# A nanobody on the helices of CcmA

The starting design is a 116-residue nanobody set against a largely helical face of CcmA, the ATP-binding protein of a heme ABC exporter, here from an unclassified gammaproteobacterium. Every structure and binding effect described here is computed, not measured.

Target sequence: MNKLLEIKNLSLTRNDYCIFSNINLDIQEGQLINIYGKNGSGKTSLLKILAGITECTDGEMIYHNSFDKSLKRTYIGHKYGVKNNLTAYENLYYSLDTHKDKQTILDALETYKMIDYKDSLIKHLSHGQQKRVSLMKIIMNYAHLYLIDEPYSSLDEDGIKIFNETTYGLLSSGASVVITNHTEVNNIFTNTINYKI

Starting nanobody: EVQLVESGGGLVQAGGSLRLFCAASGFTVSNYFMAWLRQAPGKRREWVALIMVFGGKLYADSVKDRFTISRDNAKNTVSLQMNSLKPEDTAIYFCARISDPKYDLWGQGTQVTVSS

In silico complex, binder last:
């Protein structure tokens, strides 16, 4: 079993306020990790540190990658994933890291049953539809590690089913997925770890 | 009773194209995530592409924009269109079914050889 990322004694302090401390977590290939806790426990901050977007105050992040010296990561946040004055298609187009591939965007829209809304402005979509656009990044680019902030919030039953099937595909390809929730997630996938902060 | 059979492999010059086919029997391909993997000489088997139940597609970085996975539900087949082939694409290519995030059914594989 190959490690991707190892977290040792990680802490975050902001303006002398301790957000969290003593975080120890191993992220392995094909693993789903659910970081859970109450609001203000630092779930989103921890996720952003794991994504390489923000710096921790203390502790170590040890990167392991048997195929490449850099780890490819994708972060999908709740508030920061979509731009209200762009269409669904445009949001996805500008989120691509490399070649702008129209068919990849159309496939993502089809997967999330949003193809009829490709030219709709995000501000005119429901919260659930906006969440679907945020989550479509999962399908558009391969990464070793996916970090998804509160993936189930605002999704209806059909959206939850689509997200779970997408996550199953990622885990099956050998990628790892880290999500946040308020509570534990039970038996969605056979290789799930619940981590309380 | 249930099986996957790959076809369409062969020898091709660099820059050429091939289309692989995976015929399924004993189950319906659209009810499962289906994948293509490959094993080059002396290497571990590696994932190439995946098609989801709802039609979403994922590709390894090494083949993105060159390979296209697709499904024909009427023929109960999965295919892999491989364009702009390179010598490093030389491998045995396997079709596989995914259930309960593991590969639970494999084909015998088809050889693809890309000459310079």
């Amino acid at each position: 079993m190959n490690k991707l990322l190892e977290i040792k004694n990680l802490s975050l302090t902001r303006n002398d306020y301790c957000i969290f401390s003593n975080i120890n977590l191993d992220i392995q290939e094909g693993q789903l990790i659910n970081i859970y806790g109450k609001n203000g426990s630092g779930k989103t901050s921890l996720l952003k540190i794991l994504a390489g977007i923000t710096e921790c105050t203390d502790g170590e992040m040890i990167y392991h990658n048997s195929f490449d010296k850099s780890l490819k990561r994708t972060y999908i946040g709740h508030k920061y994933g979509v731009k209200n004055n762009l269409t669904a298609y445009e949001n996805l187009y500008y989120s691509l890291d490399t070649h702008k591939d129209k068919q990849t965007i159309l496939d993502a829209l089809e997967t999330y049953k949003m193809i009829d809304y490709k030219d709709s402005l995000i501000k005119h979509l429901s919260h659930g539809q906006q969440k679907r656009v945020s989550l479509m990044k999962i399908i558009m680019n391969y990464a070793h590690l996916y970090l998804i902030d509160e993936p189930y919030s605002s999704l209806d039953e059909d959206g939850i089913k689509i997200f779970n099937e997408t996550t199953y595909g990622l885990l099956s390809s050998g990628a790892s997925v880290v999500i946040t929730n308020h509570t534990e997630v039970n038996n969605i996938f056979t290789n799930t770890i619940n981590y309380k902060i | 009773e249930v099986q996957l059979v790959e076809s369409g492999g062969g020898l091709v010059q660099a820059g050429g194209s091939l289309r692989l086919f995976c015929a399924a029997s004993g189950f319906t391909v659209s009810n499962y995530f289906m994948a293509w993997l490959r094993q080059a000489p002396g290497k571990r088997r590696e994932w190439v592409a995946l098609i989801m139940v709802f039609g979403g597609k994922l590709y390894a970085d090494s083949v993105k924009d060159r390979f296209t996975i697709s499904r024909d539900n009427a023929k109960n087949t999965v295919s892999l269109q491989m364009n702009s082939l390179k010598p490093e694409d030389t491998a045995i290519y396997f079709c596989a079914r995914i259930s309960d995030p593991k590969y639970d059914l494999w084909g015998q594989g088809t050889q693809v050889t890309v000459s310079s």

Numbering runs sequentially along each chain, without an antibody scheme. The target's helical stretch from E165 to S173 lies under the nanobody's F33 in CDR1, L50, M52 and L58 in CDR2, and much of CDR3. The binder's F54 reaches toward target T111, while its framework residues W47 and D61 meet target Y142 and K72. Each variant is built from the best design so far, the incumbent, and compared with it.

## CDR3 and its neighbors around target Y168

The first variant combines F54L, G55L and P101K. Its complex with the target is predicted to be less tight than the starting one. K101 keeps proline's packing on target Y168, adds a backbone hydrogen bond to it and reaches target I188, F189 and T190. However, L54 loses phenylalanine's contact with target E165, L55 only grazes the surface, and the binder's K64 loses its hydrogen bond to the target's M140 backbone. The losses may outweigh the gains, but no single mutation can be blamed.

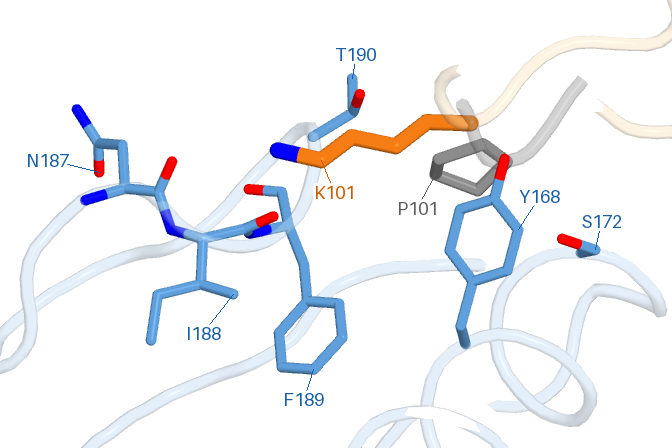
P101K near target Y168, F189 and T190, with the old side chain in gray, the new one in orange and target residues in blue. Each close-up shows one of several predicted models, with close polar atoms joined by dashes; some don't hold up in repeat predictions, and the text doesn't count them.

For P101V alone, predicted binding is higher. Valine still packs on target Y168 and also hydrogen-bonds to it through the backbone. Unlike proline, it has a backbone NH and leaves the loop freer to adjust, which may help the fit. Elsewhere, the binder's L50 picks up target S173 and its F54 picks up Y112. P101V is carried forward.

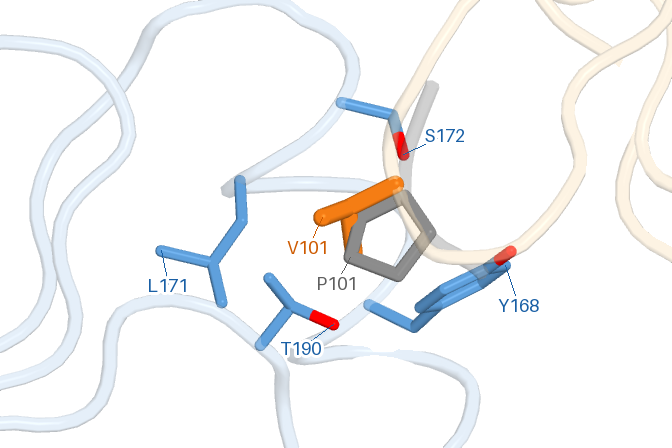
P101V beside target Y168, L171 and S172.

Next come F33Y, D100G and V101T. Predicted affinity stays about the same. Y33 adds a hydrogen bond to the target's E165 backbone, and T101, shaped much like valine, extends its packing to target L171. Glycine at 100 keeps the backbone bond to target Y168 but gives up aspartate's bond to T190, and the binder's F54 slips off target Y112. The changes plausibly cancel, and the incumbent stays.

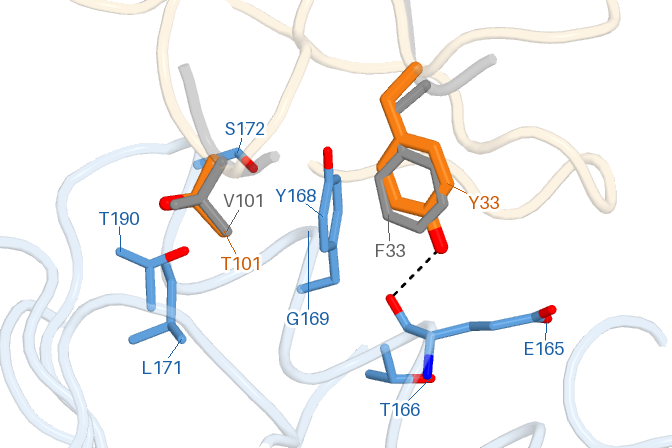
V101T and F33Y along target E165, Y168, G169 and L171.

## CDR2 and the surface around target G169

With L50F, L58I and S99Y, the complex is predicted to be far less tight than the incumbent's, and the nanobody has no reliable placement. In the incumbent, L50 covers target G169, S172 and S173, L58 rests on I139, G169 and L170, and S99 just brushes Y168. Glycine lets a partner come very close to a helix, so a larger ring or a shifted branch might crowd this spot. The three effects cannot be separated.

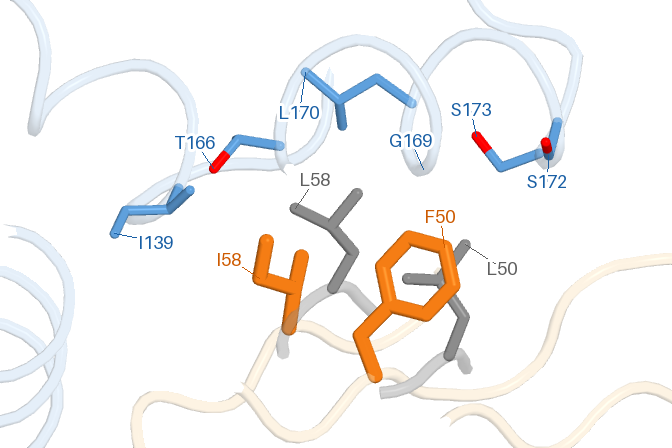
L58I and L50F facing target I139, G169, L170 and S173.

For M52N, computed binding is much lower, with no trustworthy bound structure. Methionine packs on target T166. Asparagine is shorter and polar, so it probably cannot replace that flexible, greasy contact.

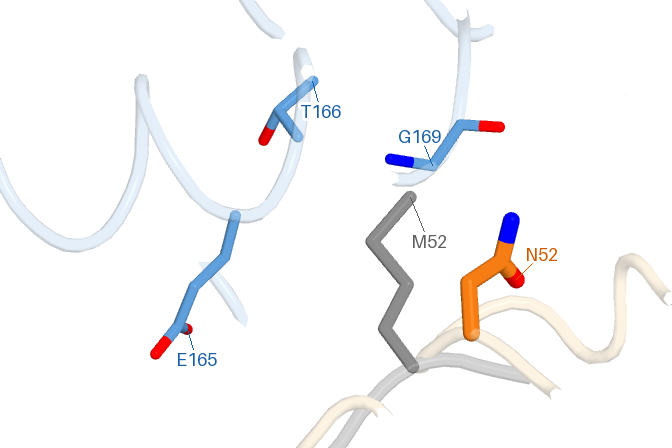
M52N near target E165, T166 and G169.

The next variant carries F54L, G56Y and Y103W. Predicted affinity drops sharply, and the docking becomes uncertain. The incumbent's F54 lies across target T111, Y112 and E165, G56 skims T111, and Y103 hydrogen-bonds to the S172 backbone. Tryptophan lacks tyrosine's hydroxyl, and a ring at 56 may not fit, but either explanation is a guess.

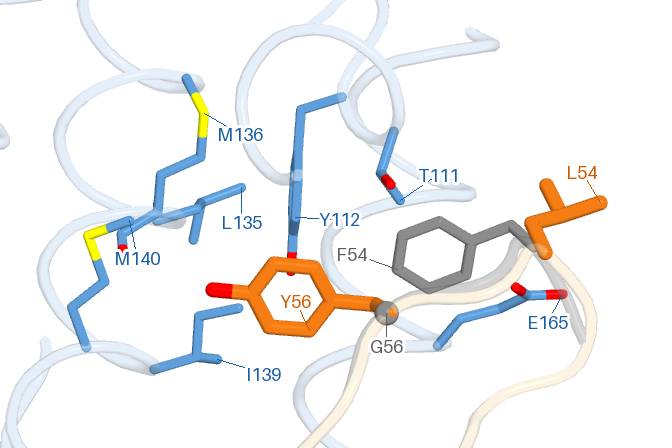
F54L and G56Y overlaid on the earlier design's pose, near target T111, Y112, I139 and E165.

Combining L50Q, L58F and Y103H gives a complex expected to be much weaker than the incumbent's, with no dependable geometry. Glutamine puts a polar group where leucine covers target G169, phenylalanine adds bulk beside I139 and L170, and histidine may fall short of the S172 backbone. Any of these could contribute.

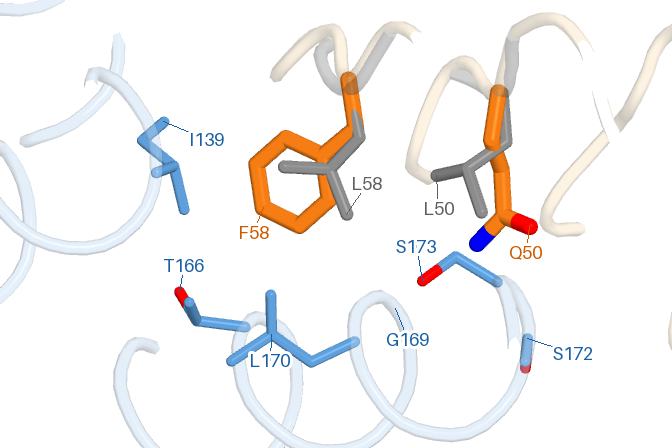
L58F and L50Q overlaid on the earlier design's pose, near target I139, G169, L170 and S172.

## The edges, by target S172 and T111

For Y103L alone, predicted binding is far lower, and the binder finds no clear position. Leucine's side chain cannot make tyrosine's hydrogen bond to the target's S172 backbone. This suggests that the long, hydroxyl-tipped ring matters, though it could also support the shape of CDR3.

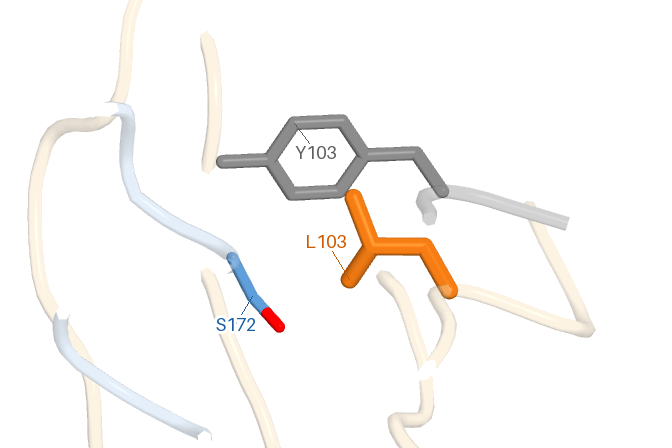
Y103L with target S172.

Predicted affinity for the K57D variant falls steeply, leaving the arrangement unresolved. In the incumbent, K57 makes only glancing contact with target I139, so the contacts do not explain this. Charge reversal is one possibility, since the starting design places this lysine against the target's acidic D107.

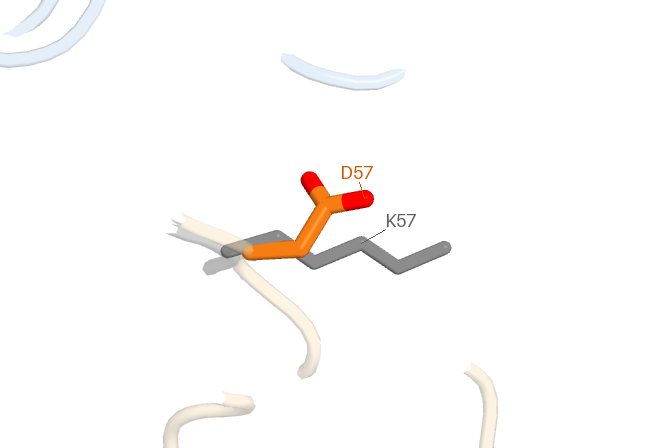
K57D overlaid on the earlier design's pose, with no target residue close enough to draw.

The G56K complex is modelled as far less tight than the incumbent's and has no convincing structure. Glycine only skims target T111, so there is little contact to lose. More likely, the CDR2 turn needs glycine's backbone freedom or lacks room for a large side chain, which would also fit the variant containing G56Y.

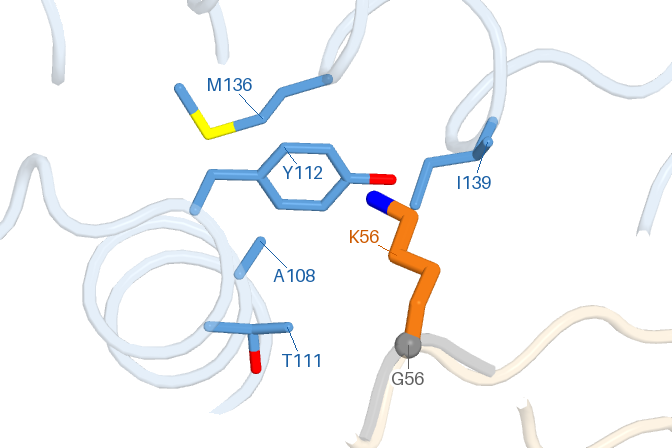
G56K overlaid on the earlier design's pose, near target T111, Y112, M136 and I139.

## The loops along target E165 to L170

For M52F, Y59D and Y103N together, expected binding is much lower, and no placement is credible. A rigid ring replaces methionine on target T166, an acid replaces a tyrosine that grazes Y142, and asparagine probably cannot reach the S172 backbone. Positions 52 and 103 have each proved sensitive alone, so this says little about Y59D.

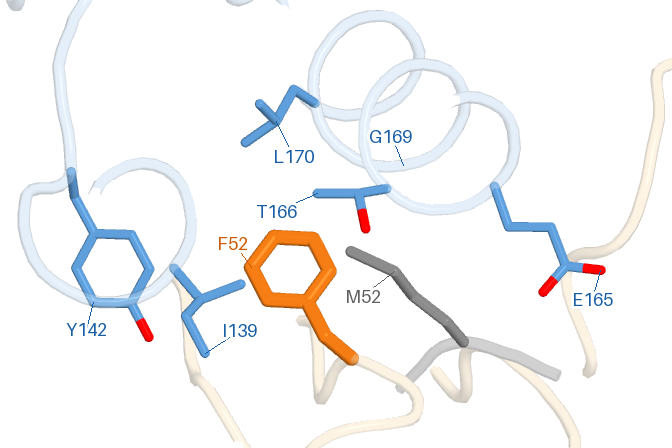
M52F near target E165, T166, G169 and L170.

Another variant brings L58F, V101P and K102N. Predicted affinity goes down heavily, with the binding mode left in doubt. Proline undoes the earlier gain at 101, phenylalanine may crowd target I139 and L170, and K102 has no stable target contact to lose. The starting design docks with proline, so that reversal is unlikely to be the whole story.

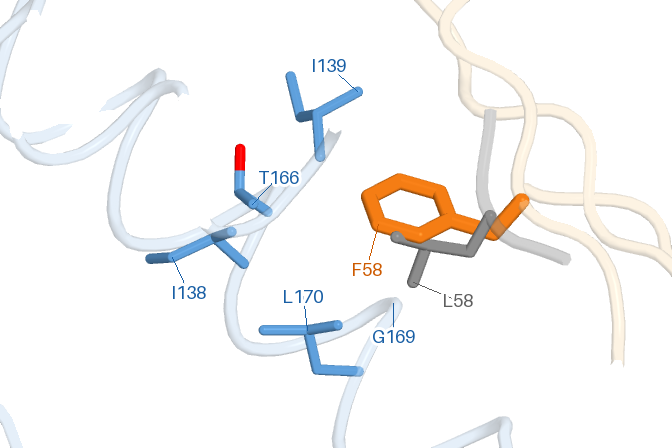
L58F near target I139, G169 and L170.

With M52K, F54S and D100L, the complex is predicted to be far weaker than the incumbent's, and the binder's position is again unclear. Lysine brings charge to methionine's packing site on target T166, serine removes the ring lying on T111 and Y112, and leucine cannot keep aspartate's bond to T190. Their individual shares are unknown.

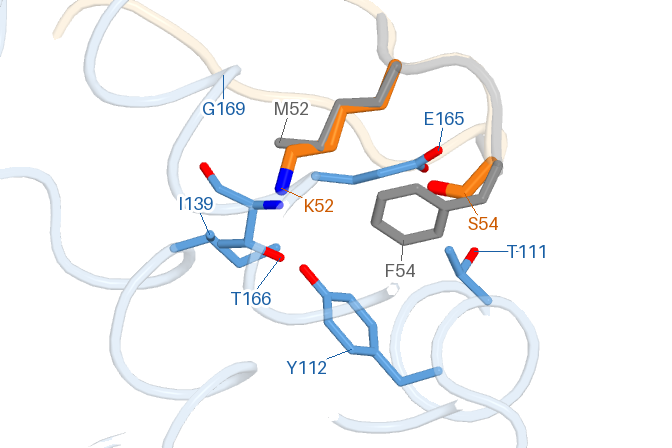
F54S and M52K overlaid on the earlier design's pose, near target T111, Y112, E165 and T166.

For F33H, V53P and F54S, predicted binding is higher. The new contacts converge on target E165. H33 hydrogen-bonds to its backbone while still packing on it and Y168, P53 packs where valine only brushed it, and S54 bonds to it through both backbone and side chain. The binder's M52 now touches it too. Hydrogen-bond donors suit a glutamate, and proline may steady the loop, apparently offsetting lost packing on target T111, Y112, G169 and S173. All three mutations are carried forward and share the credit. F54S also appears in the previous variant, so its value seems to depend on its company.

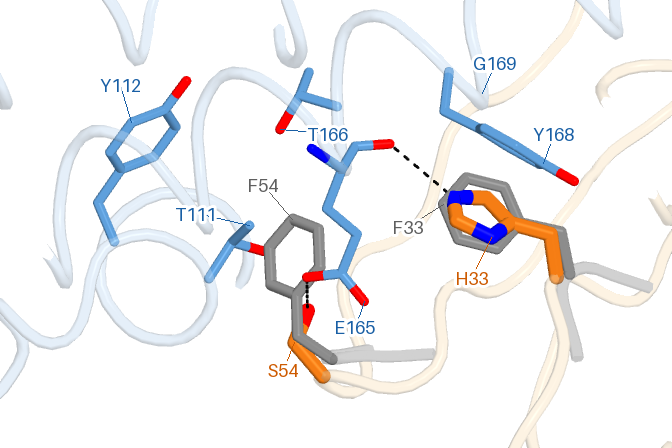
F33H and F54S around target E165, T166 and Y168.

Predicted affinity for I98Q, made on this new incumbent, goes far down, and no well-defined complex emerges. Isoleucine packs on target Y168 and S172. Polar, flexible glutamine is probably a poor substitute against that aromatic ring.

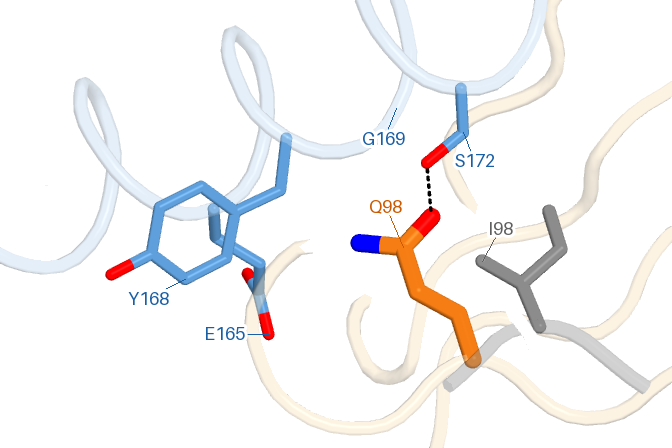
I98Q beside target Y168, G169 and S172.

## The whole interface

The best design carries F33H, V53P, F54S and P101V. It is predicted to bind far better than the start, with a confidently modelled interface.

Final nanobody: EVQLVESGGGLVQAGGSLRLFCAASGFTVSNYHMAWLRQAPGKRREWVALIMPSGGKLYADSVKDRFTISRDNAKNTVSLQMNSLKPEDTAIYFCARISDVKYDLWGQGTQVTVSS

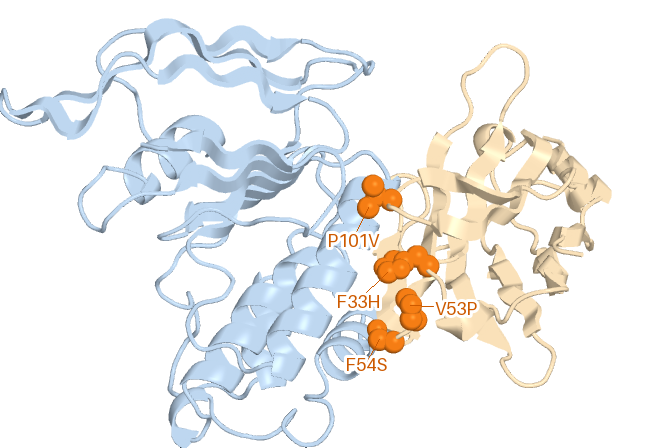
The final complex, with the target in pale blue, the binder in pale orange and side chains that differ from the start as orange spheres.

## What CcmA wants from a binder

The predictions favor a binder that follows the target helix from E165 to S173, with hydrogen bonds at both ends and nonpolar packing between them. Around target E165, they favor H33, P53 and S54 as a set. At target Y168, they favor hydrophobic I98 and a compact non-proline residue at 101, with valine best supported. Flexible, nonpolar M52 suits target T166, and the hydroxyl-bearing ring of Y103 suits the S172 backbone.

The binder's L50 and L58 cover target G169 and seem worth keeping, though they are only ever changed alongside other positions. Its framework adds W47 against target Y142 and S173, and a salt bridge from D61 to target K72.

The clearest things to avoid are polar replacements at binder positions 52 and 98, loss of the tyrosine at 103, a large side chain at 56 and an acid at 57. Those last two positions hardly touch the target, yet changing either is enough to undo the predicted complex.